# Editing a minibinder against a DUF4265 protein

The target is a DUF4265 domain-containing protein from Bacteroidota, and the sequence here may be just one domain of it. Its binding site spans strands, loops and a little helix, mixing oily and aromatic side chains with charged ones.

Target sequence: MEEKINDKVMFVYYDLEGQIAMESVWAAKEENGYRIKNIPFFAPNIAYDDLISVEDDDGELFFDDIINESGNSTIQIIIYNESDIDYITKKIESFDCGWEGSHLKGYISVNVPKEISYLPVKSFLSNELENKKLDFKEACMAHNM

Starting minibinder, 63 residues long: MYEIEEVIIIPLYSKSLKDNFENLKKVLGLDELAGEDGEYEVELKESEEGNYIVITLYFYYDR

Co-folded model of the target and the binder:
């Protein structure tokens, strides 16, 4: 059995002052676009399994537009204490969410599958935020909460 | 000496980031990310919409 070869797609994102940054996200080529195959850490408004179009610039693929929304949501979380990382990620898994760790310790991305309710996840994250253990951003919200 | 700059923006526009910034600088593992020969700067940016963090990594080539 061979793994499907995934491509890297570059996403450009900005801060509030216009500073530019980029993130590469793995995607699988399909007949009508590219399917997002990891959970973005920084880019806004993108979710796992979204179908996107790209622009090819000298062999580098850049995000162009969303062709089909997967219905999944993306949450981006910063965890303030290393000792809390395992507890928080295990709790996220208990909701049947996926997560990925970044190069930055304590900074993770979370996929909330369209099939589950976001409310219990949001209640957990909000409680941990109130207890000063993390902060989070609803980077791509496809769920109706 | 060549110098490559990489910018990472943590786009969490939250007021609570300020209170946790000094501890967070220790937790993020930036020394490991920059490596033995790299340098970095970490800045907390404040705004009306909230706070965010900008990390600038400097890499030296042709050494």
């Amino acid at each position: 059995m061979e793994e499907k070869i995934n491509d890297k797609v570059m996403f450009v994102y900005y801060d509030l002052e216009g500073q530019i940054a980029m993130e590469s996200v793995w995607a699988a080529k399909e007949e009508n676009g590219y399917r997002i195959k990891n959970i973005p850490f920084f880019a806004p408004n993108i979710a796992y399994d979204d179908l996107i179009s790209v622009e090819d610039d000298d062999g580098e693929l850049f995000f162009d537009d969303i062709i089909n929304e997967s219905g999944n949501s993306t949450i981006q979380i910063i965890i303030y204490n290393e000792s809390d990382i395992d507890y928080i990620t295990k709790k996220i898994e208990s909701f049947d969410c996926g997560w990925e760790g970044s190069h930055l310790k304590g900074y993770i991305s979370v996929n909330v599958p369209k099939e589950i309710s976001y409310l219990p996840v949001k209640s957990f994250l909000s409680n941990e935020l109130e207890n000063k253990k993390l902060d989070f951003k609803e980077a791509c919200m496809a769920h109706n909460m | 000496m060549y110098e490559i700059e990489e910018v990472i923006i943590i786009p969490l526009y939250s007021k609570s980031l300020k209170d946790n910034f000094e501890n967070l600088k220790k937790v993020l593992g930036l020394d490991e990310l920059a490596g033995e020969d790299g340098e970095y700067e970490v800045e907390l940016k404040e705004s009306e919409e909230g706070n965010y963090i900008v990390i600038t990594l400097y890499f030296y080539y042709d050494r």

Every structure here is a computed model of the two proteins together, and every outcome is a prediction, not a measurement.

The binder meets the site mainly through its first strand, the loop that follows and its first helix. Each candidate is made from the working design, the best one so far, and compared with it.

## 1. L12→M and L28→K

The L12→M, L28→K form of the binder is predicted to grip the target far less tightly. Binder L12 nestles against target I78, D135, F136 and K137, while binder L28 shares a backbone hydrogen bond with target K105. The edited binder cannot be placed reliably, so neither edit can be singled out, and the starting design stays.

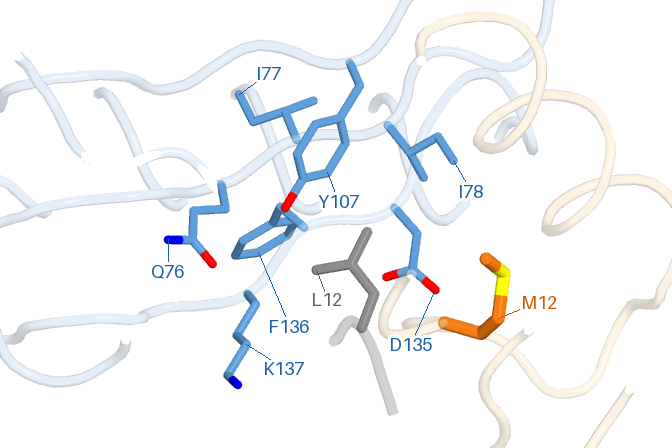
L12→M laid onto the earlier pose, with the old side chain gray, the new one orange and target residues, including I78 and F136, blue. Only one of the repeated predictions is pictured each time, with dashes for its possible hydrogen bonds; some don't hold up in repeat predictions, and the text doesn't count them.

## 2. Y13→I and L17→W

With Y13→I and L17→W, the modelled association seems to deteriorate. In the binder's loop, position 13 leaves target L16 for L129 and F136, adding a backbone hydrogen bond to D135. Binder W17 only grazes target Y80, where leucine rested. Tryptophan may be too bulky there, though the pairing blurs the cause. Both edits are dropped.

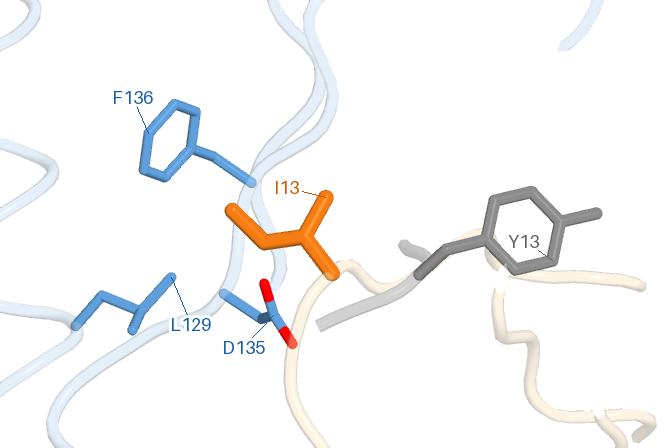
Y13→I near target L129, D135 and F136, with the old binder laid onto the new pose.

## 3. I8→K and S14→Y

Predicted affinity after I8→K and S14→Y is sharply reduced. Binder I8, on the first strand, lies against target F42, and binder S14, in the loop, hydrogen-bonds to target D135. No dependable pose emerges. A charge in an oily contact or a large ring replacing a small polar group could each be responsible.

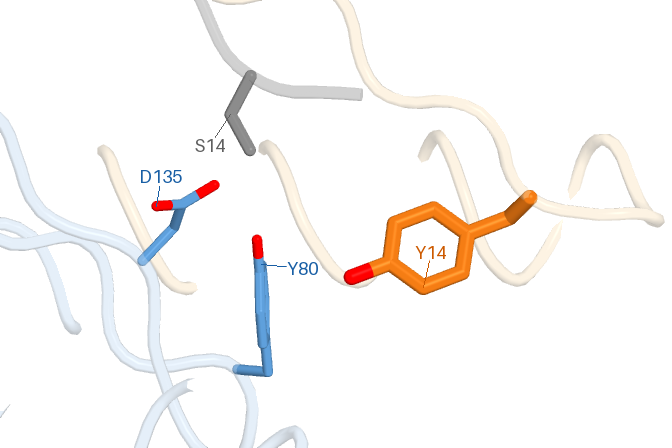
S14→Y laid onto the earlier pose, near target Y80 and D135.

## 4. N20→L and L33→H

Following N20→L and L33→H, the binder is expected to bind much less tightly. Its loop residue N20 normally touches target Y80, and its L33, on the second helix, touches target H103. Both edits change polarity, in opposite directions, but the new arrangement is too uncertain to show which matters.

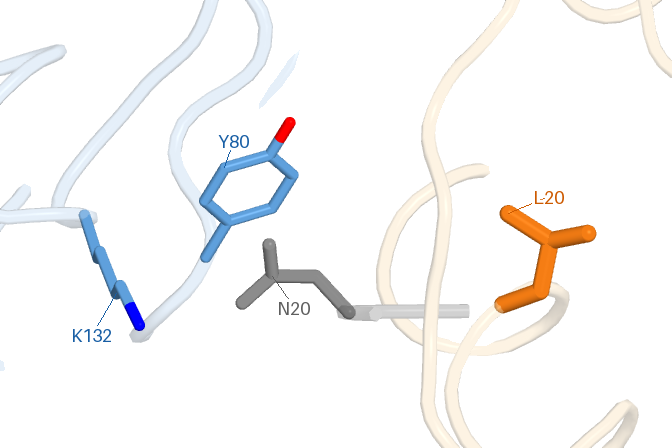
N20→L laid onto the earlier pose, near target Y80 and K132.

## 5. I9→K

The I9→K form has a far weaker predicted grip. On the binder's first strand, I9 contacts target Y13, Y14, D15, Q19 and A21, with a backbone hydrogen bond to that same Y13. Lysine yields no convincing complex, suggesting that this position needs a hydrophobic side chain despite the acidic residue nearby.

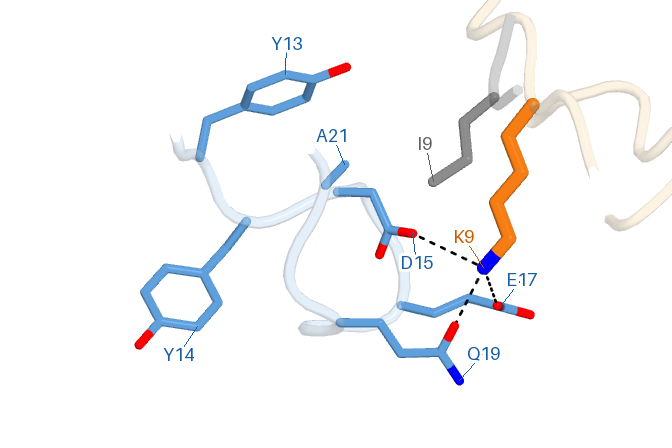
I9→K beside target Y13, Y14, D15, Q19 and A21.

## 6. E32→Q

With E32→Q, the computed association seems to deteriorate badly. Binder E32, on the second helix, only brushes target K105, yet the glutamine version has no trustworthy placement. Losing a longer-range attraction to that lysine is one possibility, but the contacts do not explain so large a drop.

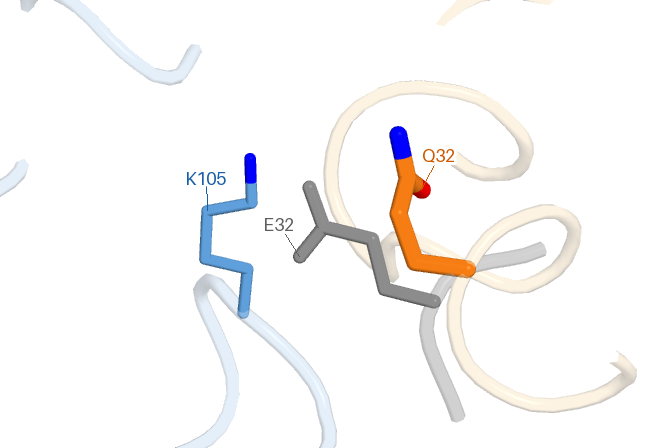
E32→Q near target K105.

## 7. P11→E

After P11→E, predicted affinity is reduced. Binder P11, early in the loop, leans on target F42 and makes a backbone hydrogen bond to target K137. Glutamate touches target L16 and forms a salt bridge with K137, but gives up both original interactions. The new charge pair apparently does not repay the loss.

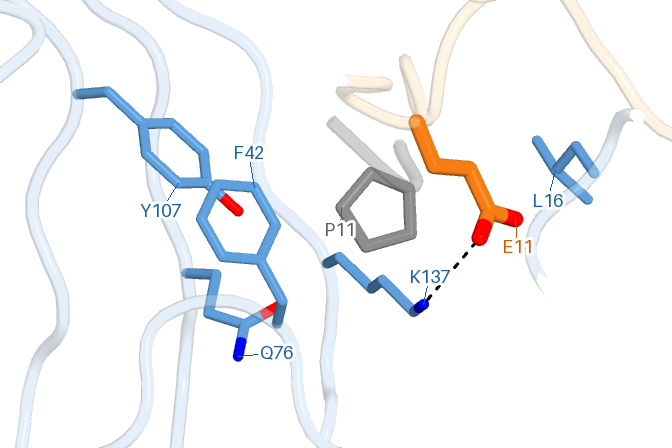
P11→E among target L16, F42, Y107 and K137.

## 8. L28→I

Following L28→I, the binder is predicted to bind less tightly. Its L28, on the first helix, bonds to target K105 backbone to backbone, which isoleucine could also do in principle. Still, the candidate's position on the target is unresolved. Side-chain shape may influence how the helix sits, though the contacts cannot confirm it.

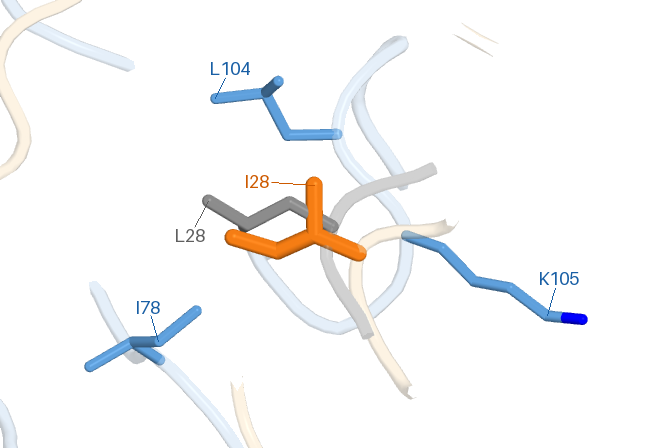
L28→I near target I78, L104 and K105.

## 9. L24→F and V27→N

The L24→F, V27→N form grips the target less tightly in the prediction. Both edits lie on the binder's first helix. F24 retains leucine's contacts with target I78 and Y80, while binder N27 trades contact with target E82 for a hydrogen bond to the Y80 backbone. Either the larger ring or that trade could be the cost.

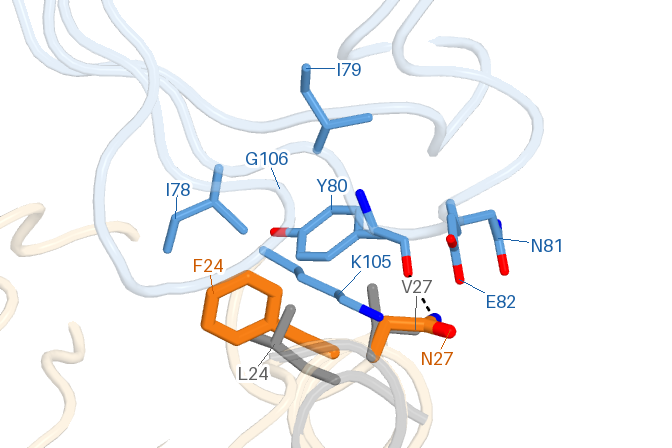
V27→N and L24→F beside target I78, Y80 and E82.

## 10. Y52→D

With Y52→D, the modelled association seems to deteriorate severely. Binder Y52, on the third strand, rests against target D15 and L16 and hydrogen-bonds to D15. Aspartate removes the ring and brings a negative charge toward an acidic stretch of the target, which may be why no reliable pose is found.

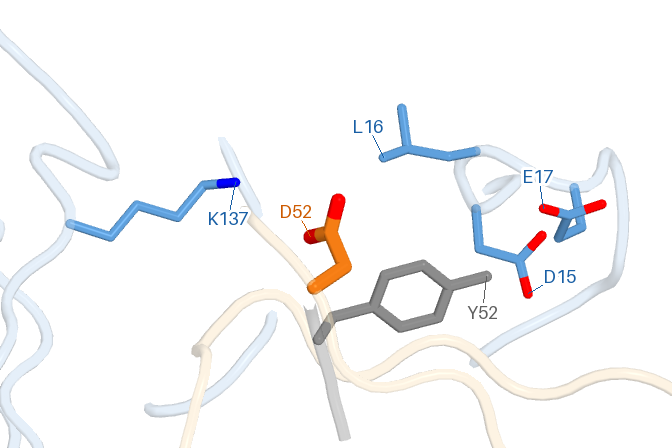
Y52→D near target D15, L16 and E17.

## 11. P11→S and N23→H

Computed affinity after P11→S and N23→H is reduced. Binder S11 loses target F42 and scarcely reaches K137. On the first helix, binder H23 keeps a hydrogen bond to the target's Y80 backbone but loses the one to N81. Binder I10, L12 and Y13 also shed contacts. Together with candidate 7, this suggests that proline helps seat the loop, although H23 may share the blame.

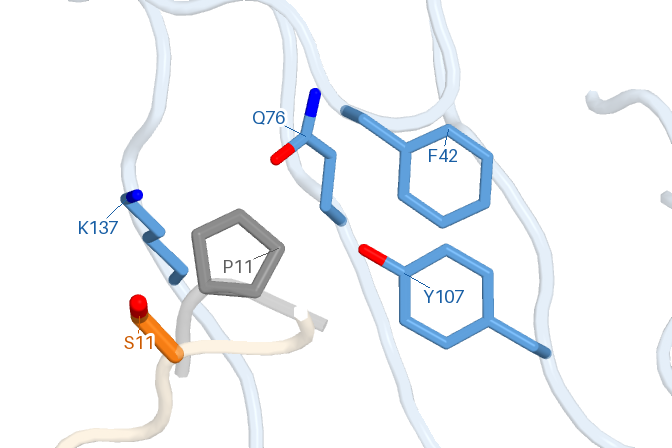
P11→S near target F42, Y107 and K137.

## 12. I9→T

Following I9→T, the binder is expected to bind far less tightly. Threonine branches like isoleucine but is smaller and polar, and it gives no credible fit against the target stretch from Y13 to A21. As with lysine, the likely problem is lost hydrophobic contact. The starting sequence remains the working design.

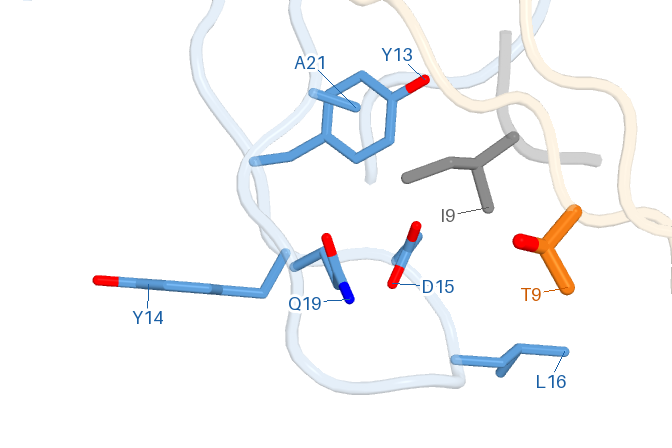
I9→T beside target Y13, D15, L16 and Q19.

## 13. S16→N

The S16→N form is predicted to grip the target far more tightly. In the binder's loop, serine hydrogen-bonds to target Y80 and D135. The longer asparagine lies against target Y80 and K132 and hydrogen-bonds to the L129 backbone, plausibly anchoring the loop better. Binder P11 also gains target Y107.

Binder I9 shifts toward target L16 and E17, but it does so in candidates 2 and 7 too, so that alone is unlikely to explain the gain. N16 joins the working design.

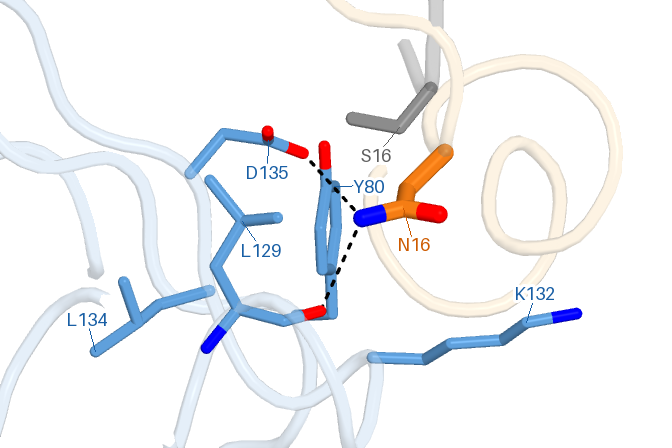
S16→N among target Y80, L129, K132 and D135.

## 14. E3→D

With E3→D, the predicted association seems to hold. Neither residue at this spot on the binder's first strand makes lasting contact with the target, and the charge is preserved. With no clear gain, the working design keeps E3.

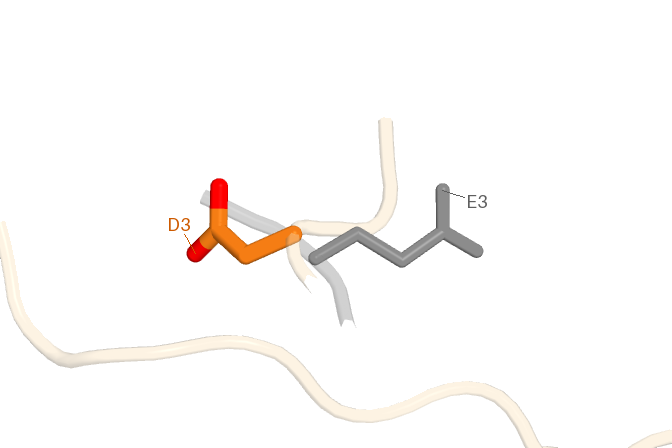
E3→D, with no target residue close enough to draw.

## 15. L17→Y

Modelled affinity after L17→Y is greatly reduced. Leucine in this loop position sits against target Y80, whereas tyrosine hardly meets it. Some contacts appear elsewhere, but binder P11 loses target F42, Y107 and its bond to K137. A large ring here may displace the loop, consistent with the tryptophan in candidate 2.

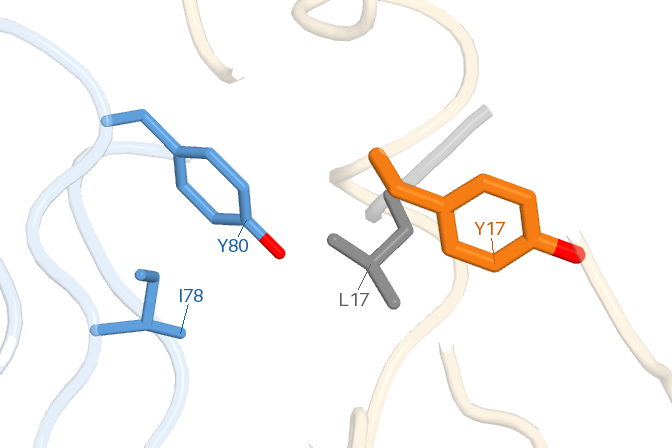
L17→Y near target I78 and Y80.

## 16. Y13→M and Y52→N

Following Y13→M and Y52→N, the binder is predicted to bind much less tightly. Its M13 leaves target L16 and only skims F136 and K137. Its N52 touches target D15 and bonds to the L16 backbone, but loses the contact and hydrogen bond that tyrosine now makes with target E17. Removing both rings from around target L16 is a plausible cause, and neither edit is kept.

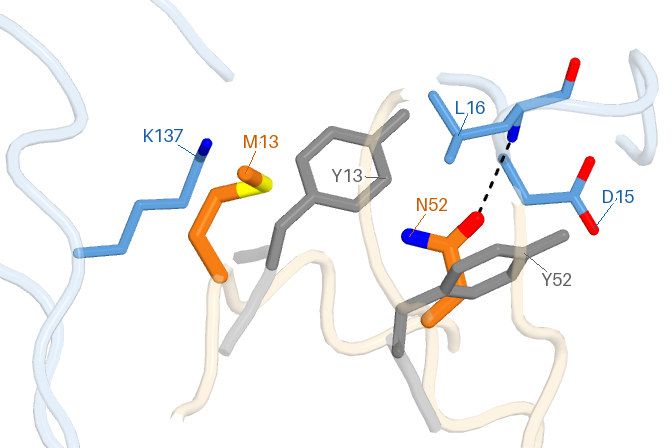
Y52→N and Y13→M near target D15, L16 and K137, with the old binder laid onto the new pose.

## 17. I10→F and D19→T

The I10→F, D19→T form has a tighter predicted grip. Both edits sit in the binder's loop. F10 meets the same target residues as isoleucine, I78, L104 and Y107, and may cover that hydrophobic patch more fully. Binder T19 gives up a salt bridge with target K132.

Nearby hydrogen bonds rearrange: binder S14 loses those to target Y80 and D135, while binder K15 and N16 gain bonds to target D135 and L134, respectively. Neither edit is tested alone, and both enter the working design.

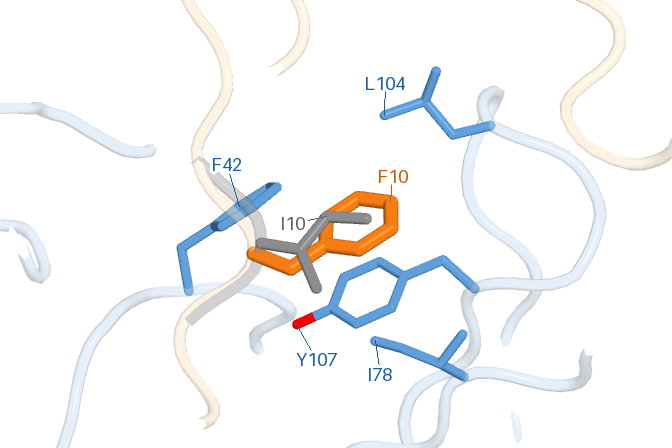
I10→F among target F42, I78, L104 and Y107.

## 18. N16→L and L28→Y

With N16→L and L28→Y, the computed association seems to deteriorate steeply. Leucine's side chain cannot reproduce the hydrogen bonds from binder N16 to the backbone of target L129 and L134. Tyrosine adds bulk where binder L28 bonds to target K105. Either could hurt, and without a settled pose the cause stays open. Both are discarded.

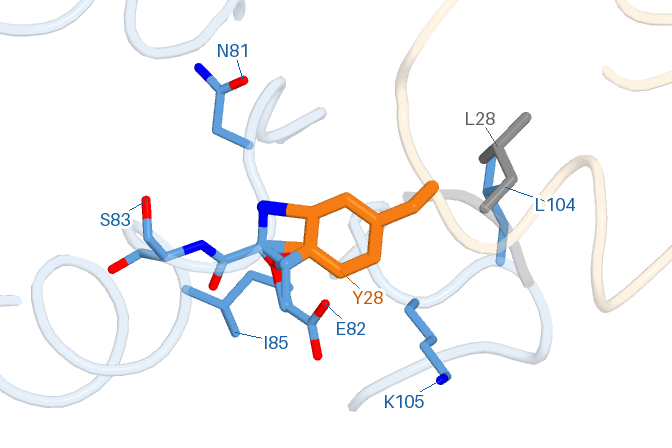
L28→Y near target E82, I85, L104 and K105.

## 19. V27→T and A34→V

Predicted affinity after V27→T and A34→V is improved. Binder V27 touches target N81, E82 and K105. Threonine, similar in shape, stays against E82 and adds hydrogen bonds to the target backbone at Y80 and E82. The asparagine in candidate 9 also reaches Y80, but loses E82.

Binder position 34, on the second helix, has no persistent target contact before or after. T27 therefore offers the more visible explanation, though its effect is not isolated. Both edits are carried forward.

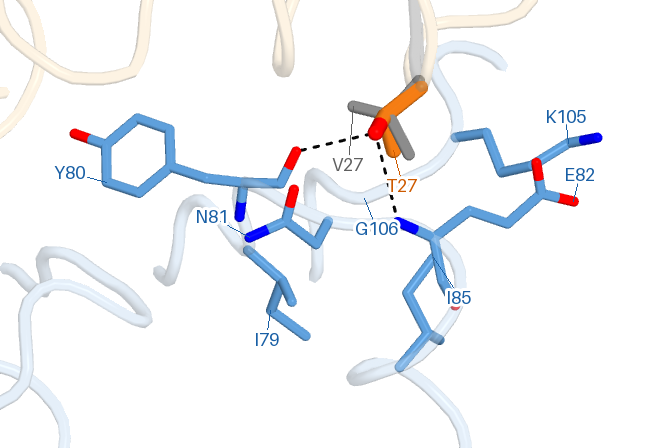
V27→T beside target Y80, N81, E82 and K105.

## What this target wants from a binder

The best design overall carries I10→F, S16→N, D19→T, V27→T and A34→V. It is predicted to bind far better than the start, and its interface is modelled with confidence.

Final sequence: MYEIEEVIIFPLYSKNLKTNFENLKKTLGLDELVGEDGEYEVELKESEEGNYIVITLYFYYDR

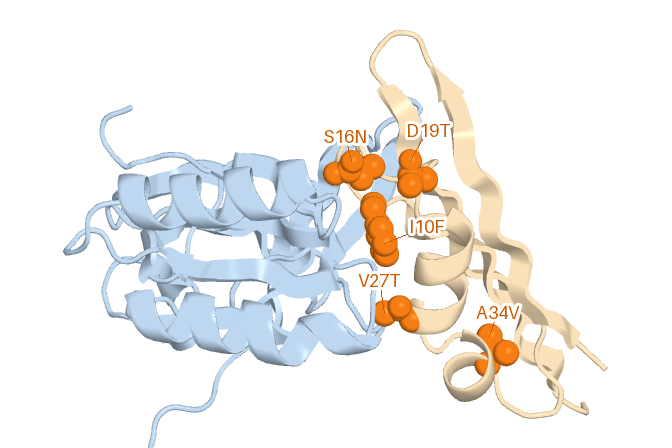
The whole final complex, with the target pale blue, the binder pale orange and side chains that differ from the start as orange spheres.

The predictions favor a hydrophobic run at binder positions 8 to 12. Isoleucine at 9 lies along target D15 to E17, while binder I8, F10, P11 and L12 together cover target F42, I78, L104, Y107 and F136. They also favor tyrosine at binder position 52, against target L16 and E17, and leucine at binder positions 17 and 28.

Around that core, they favor compact polar side chains that reach the target's backbone. Asparagine at binder position 16 is the clearest case, because it improves the prediction on its own. Threonine at 27, like phenylalanine at 10, is supported only as part of a pair.

On the binder, the predictions argue against lysine or threonine at 9, replacing P11, large rings at 17, aspartate at 52 and even glutamine for E32. They also suggest that a new salt bridge or hydrogen bond is a poor bargain when it comes at the expense of the aromatic contacts that seat the loop.